The target is a bacterial octanoyltransferase, possibly a single domain of it.

Target sequence: MVEIEIIDWGRTRYAEAFEEQKARVARRKAGDCGDALIFTEHDPVYTMGLRKGADQHLIWDEATLAEHGVEVFKSNRGGDITYHGPGQIVGYPILSLHARKDLHAYLRDLEEVVIRTLTGFGLESARREGKTGIWLETRKICAIGVAVKSWITYHGFALNVAPDLNHFNGIVPCGITDGTVTSMANELGYSIGMADVKAALAVEFRKVFANTATDNE

Starting minibinder sequence: MEEEIDEADKESEELMKKYSDYEDLKKAMLELFFRLRKKYPEDKRFSDEFVLSIILSYLDEFKKR

Nothing here is measured: every structure and every effect on binding is a computed prediction.

For the p.Asp9Ser variant, the interface is predicted to bind far worse than in the starting design, which remains the parent. Asp9, in the binder's first helix, hydrogen-bonds to the backbone of target Ser150. Serine is shorter and uncharged, so it may not sustain that bond, though the variant has no reliable pose to confirm this.

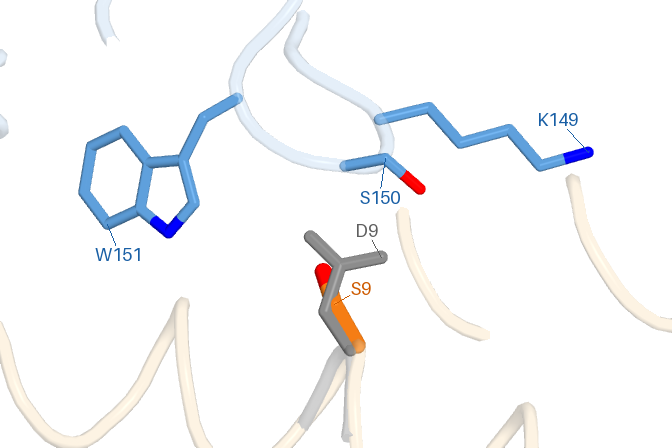
The p.Asp9Ser edit on the parent's pose, with the old side chain gray, the new one orange, and target Lys149, Ser150 and Trp151 blue. These views use one predicted model apiece and draw its polar contacts as dashes; the discussion ignores those that don't recur across predictions.

With p.Glu2Asp and p.Tyr58Ile together, the predicted binding outlook is strongly negative. In the parent's first helix, Glu2 rests against target Asp102 and Trp151 and hydrogen-bonds to the Leu103 backbone. In its third helix, Tyr58 lies against target Lys149 and hydrogen-bonds to Ser150. The variant cannot be placed with confidence; the cause could be aspartate's shorter reach, the missing tyrosine, or both.

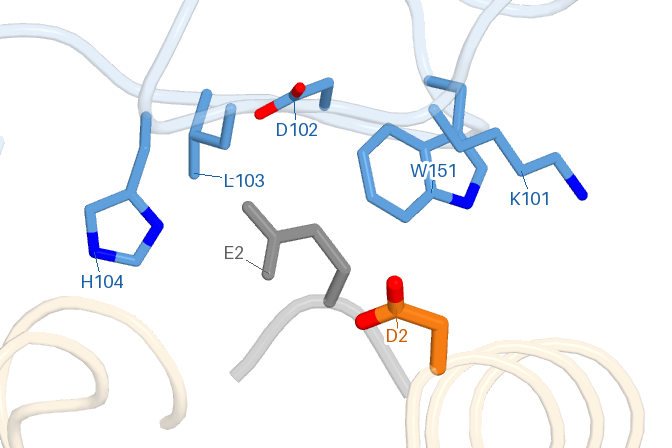
The p.Glu2Asp edit on the parent's pose, near target Asp102, Leu103 and Trp151.

If the binder is edited by p.Glu61Tyr, it is expected to bind much less strongly. Glu61, in the third helix, forms a salt bridge with target Lys149. Tyrosine is bulky and neutral, and no dependable pose emerges, suggesting that this lysine favors an acidic partner.

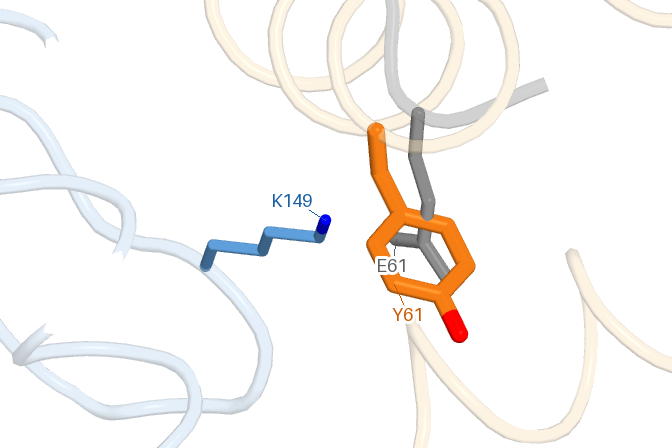
The p.Glu61Tyr edit on the parent's pose, beside target Lys149.

In the variant carrying p.Phe50Gln and p.Tyr58Gln, predicted binding is greatly diminished. The parent's Phe50, in the third helix, covers a nonpolar patch of target Leu103, Val146 and Ala147, which polar glutamine probably suits poorly. However, the binder also gives up the Tyr58 ring against target Lys149, and its placement becomes uncertain, so neither edit can be blamed alone.

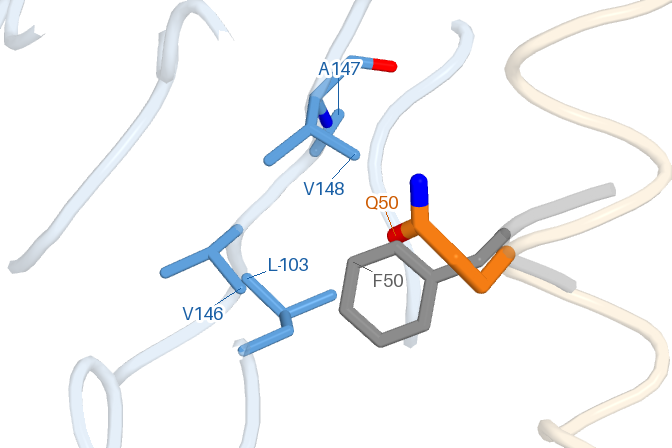
The p.Phe50Gln edit with target Leu103, Val146, Ala147 and Val148.

The binder with p.Leu56His is a far weaker predicted hit than the parent. Leu56, in the third helix, only grazes target Leu50, yet the variant has no convincing pose. A polar ring may sit badly beside that leucine, but so light a contact does not explain so large a loss.

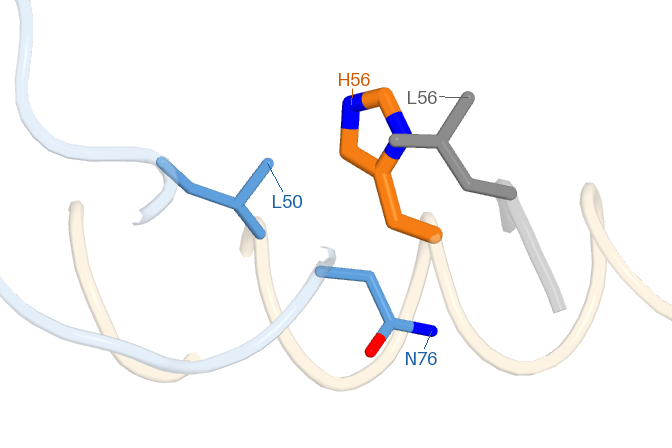
The p.Leu56His edit with target Leu50 and Asn76.

Prediction places p.Ser53Thr below the parent. Ser53, in the binder's third helix, hydrogen-bonds to the backbone of target Asn76. Threonine keeps that bond and adds contact with target Ala147. Elsewhere, binder Leu56 settles against target Leu50, while binder Lys10 approaches the like charge of target Lys101. That repulsion, or the strain of a beta-branched residue in a helix, may outweigh the added packing.

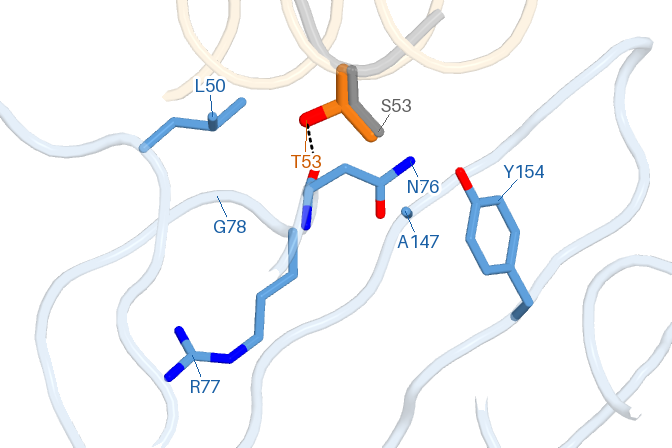
The p.Ser53Thr edit with target Asn76, Ala147 and Tyr154.

For the p.Leu52Tyr variant, the modelled interface binds far worse. Leu52, in the third helix, makes a hydrophobic contact with target Leu50. With tyrosine there is no trustworthy pose, perhaps because a long, rigid ring cannot fit where leucine does.

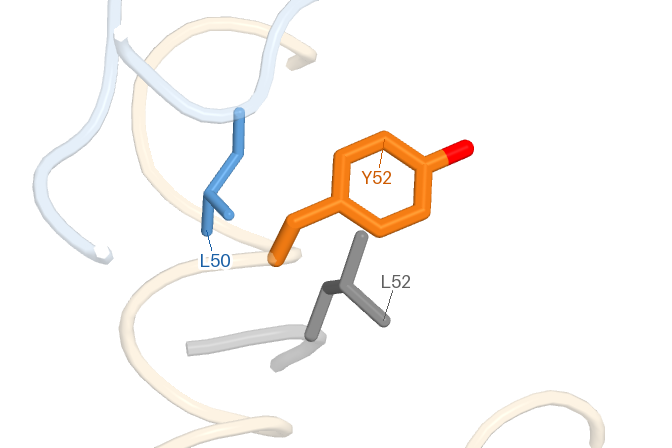
The p.Leu52Tyr edit beside target Leu50.

The computed binding outlook for p.Met1Thr is neutral, and the starting design stays the parent. Met1, at the binder's tip, leans on target Leu103 and His104, whereas threonine makes no lasting contact. New packing of binder Phe46 on target Leu103, and of binder Leu56 on target Leu50, may compensate.

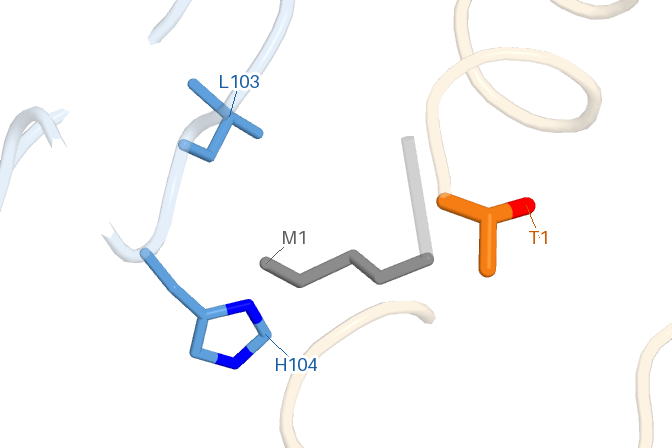
The p.Met1Thr edit with target Leu103 and His104.

Edited by p.Glu49Gln, the binder is predicted to bind more strongly, and this variant becomes the parent. Glu49, in the third helix, forms a salt bridge with target Arg51, lies against Gly78 and hydrogen-bonds to the Gly79 backbone. Glutamine gives up the salt bridge but keeps the glycine contacts. A neutral amide may be cheaper than a carboxylate to withdraw from water against this loop. Elsewhere, binder Glu2 and Phe46 gain packing on target Lys101 and Leu103, respectively, while binder Tyr58 loses its bond to target Ser150.

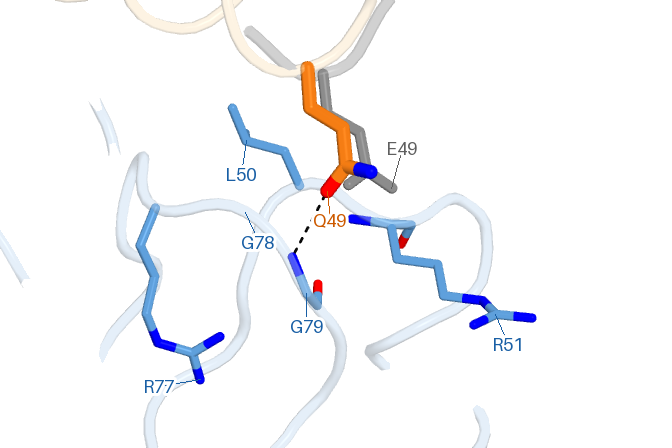
The p.Glu49Gln edit with target Arg51, Gly78 and Gly79.

With p.Gln49Ser and p.Tyr58Asp, modelled binding is diminished. Binder Ser49 only brushes target Leu50 and Gly78 and lacks the bond to Gly79, probably being too short. Binder Asp58 and Asp9 form new salt bridges with target Lys149, but binder Ser57 and Glu61 lose their hold on it. New charge pairs can thus come at the expense of existing ones, although the effects of these edits cannot be separated.

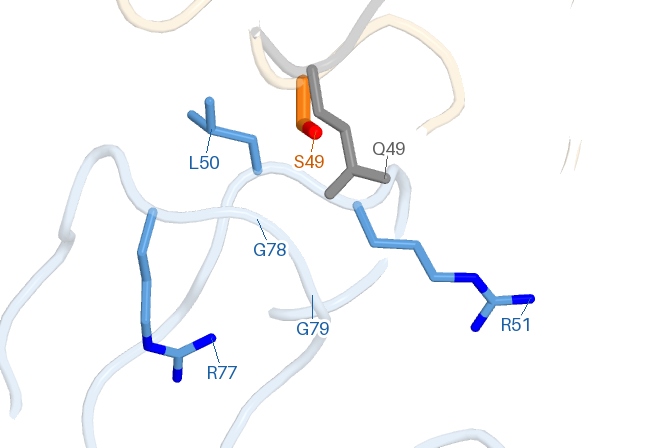
The p.Gln49Ser edit with target Leu50, Gly78 and Gly79.

The binder with p.Ser57Ala is a weaker predicted hit than the parent. Ser57, in the third helix, both touches and hydrogen-bonds to target Lys149. Alanine keeps the packing but loses the bond, and binder Phe46 comes away from target Leu103. These losses plausibly outweigh gains elsewhere, such as a hydrogen bond from binder Asp9 to target Ser150.

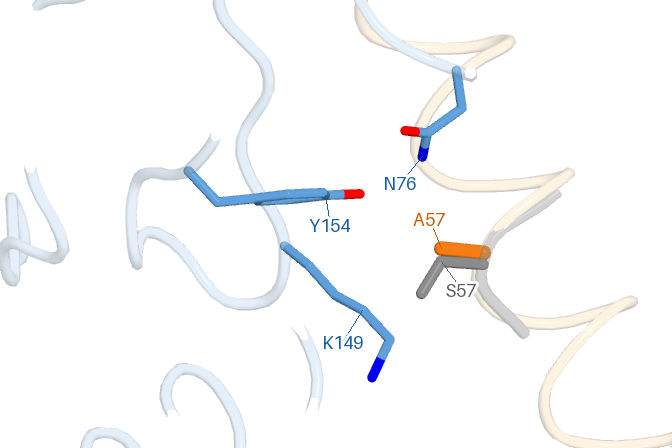
The p.Ser57Ala edit with target Asn76, Lys149 and Tyr154.

Prediction places the pair p.Glu2Asn and p.Lys64Arg above the parent, and both edits are carried forward. Binder Glu2 rests on target Lys101 and Trp151; Asn2 instead lies against Lys101 and Asp102, hydrogen-bonding to Asp102 and the Leu103 backbone. An amide can donate a hydrogen bond to an aspartate that glutamate would repel. In the third helix, Arg64 behaves like the lysine it replaces, pairing with target Glu19 near the like charge of Lys22. Binder Ile54 also gains contact with target Val148, while binder Ser57 loses a hydrogen bond to target Lys149. The contacts point toward Asn2, but no variant isolates it.

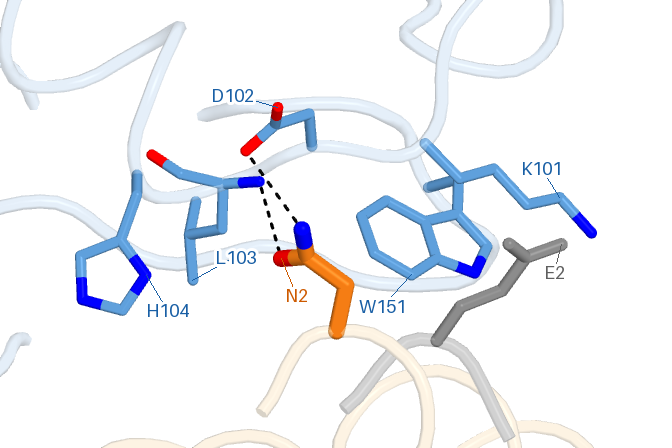
The p.Glu2Asn edit with target Lys101, Asp102, Leu103 and Trp151.

For the p.Ser53Gly variant, the interface is expected to bind far worse. Glycine has no hydroxyl to offer the backbone of target Asn76, with which the parent's Ser53 bonds, and it tends to loosen helices. Either effect could explain why no reliable pose is found.

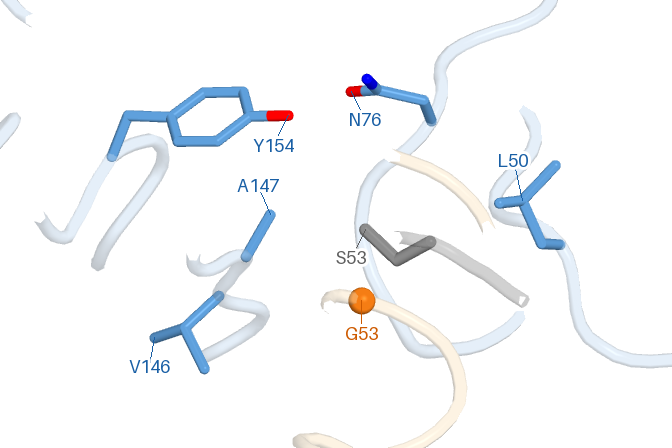
The p.Ser53Gly edit with target Asn76, Ala147 and Tyr154.

For p.Ile5Leu with p.Gln49Glu, the predicted binding outlook is strongly negative. In the binder's first helix, Leu5 touches target Trp151 as isoleucine does. The parent's Gln49 nestles against target Leu50, Arg51 and Gly78 and bonds to the Gly79 backbone, but Glu49 holds no steady contact. The pose shifts, and binder Asn2 and Phe46 lose packing. This fits the earlier preference for glutamine, though the leucine may contribute.

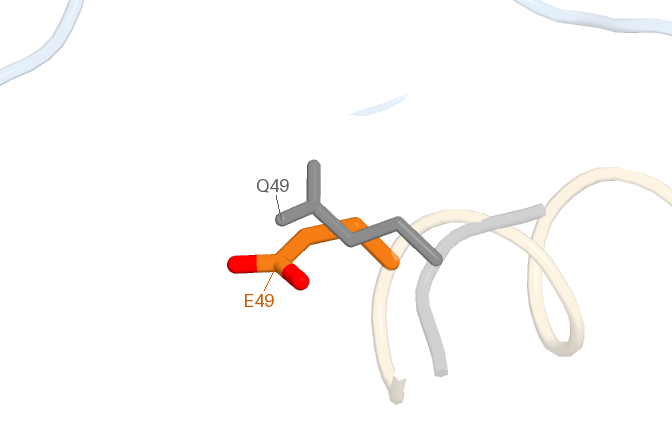
The p.Gln49Glu edit, with the parent laid onto the variant's pose.

If the binder is edited by p.Phe34Lys, it is predicted to bind less strongly. Position 34 lies in the second helix, and neither side chain steadily touches the target. Even so, binder Asn2 loses contact with target Lys101, and binder Phe46 with target Leu103. The phenylalanine may support the fold that positions those residues.

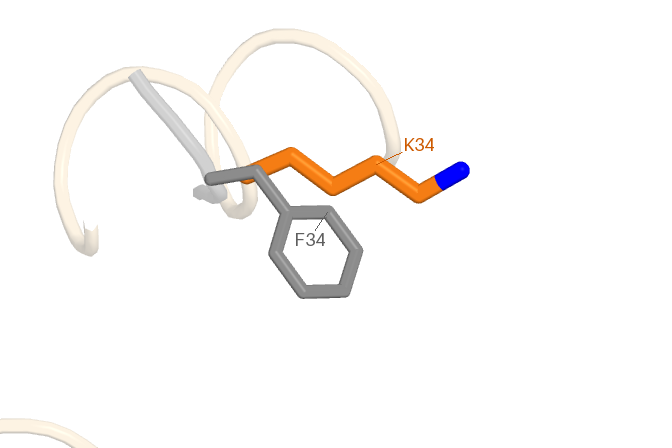
The p.Phe34Lys edit in close-up.

The best design carries p.Glu2Asn, p.Glu49Gln and p.Lys64Arg. It is predicted to bind far better than the starting design, with a confidently modelled interface.

Final sequence: MNEEIDEADKESEELMKKYSDYEDLKKAMLELFFRLRKKYPEDKRFSDQFVLSIILSYLDEFKRR

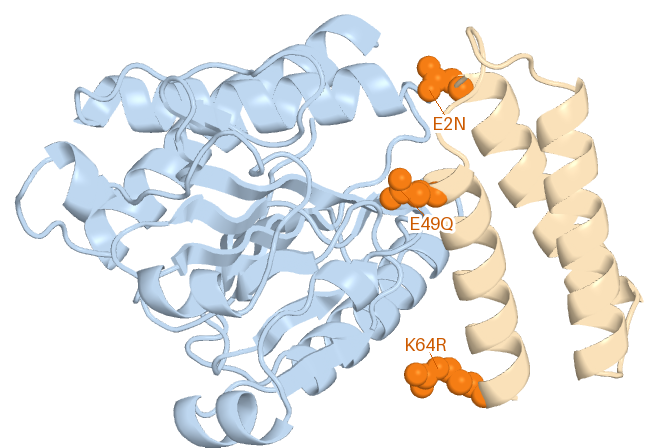
The final complex, with the target pale blue, the binder pale orange and the side chains that differ from the start as orange spheres.

Against this target, the predictions favor an interface carried mainly by the binder's first and third helices. They prefer neutral amides beside the target's loops: binder Gln49 at target Gly78 and Gly79, and probably binder Asn2, seen only alongside Arg64, at target Asp102 and Leu103. They favor hydrophobic cover from binder Phe46 and Phe50 over target Leu103, binder Leu52 and Leu56 over target Leu50, and binder Ile5 over target Trp151.

Among polar contacts, they favor keeping binder Asp9 and Ser53 against the target's backbone, and binder Ser57, Glu61 and probably Tyr58 around target Lys149. Binder Asp6, Glu13, Asp60 and Arg64 pair with target Lys101, Lys29, Lys22 and Glu19, respectively, though none is varied alone. The predictions argue against threonine or glycine at binder position 53, tyrosine at 52 or 61, histidine at 56, serine at 9 and alanine at 57, and against lysine at 34 even though it lies away from the interface.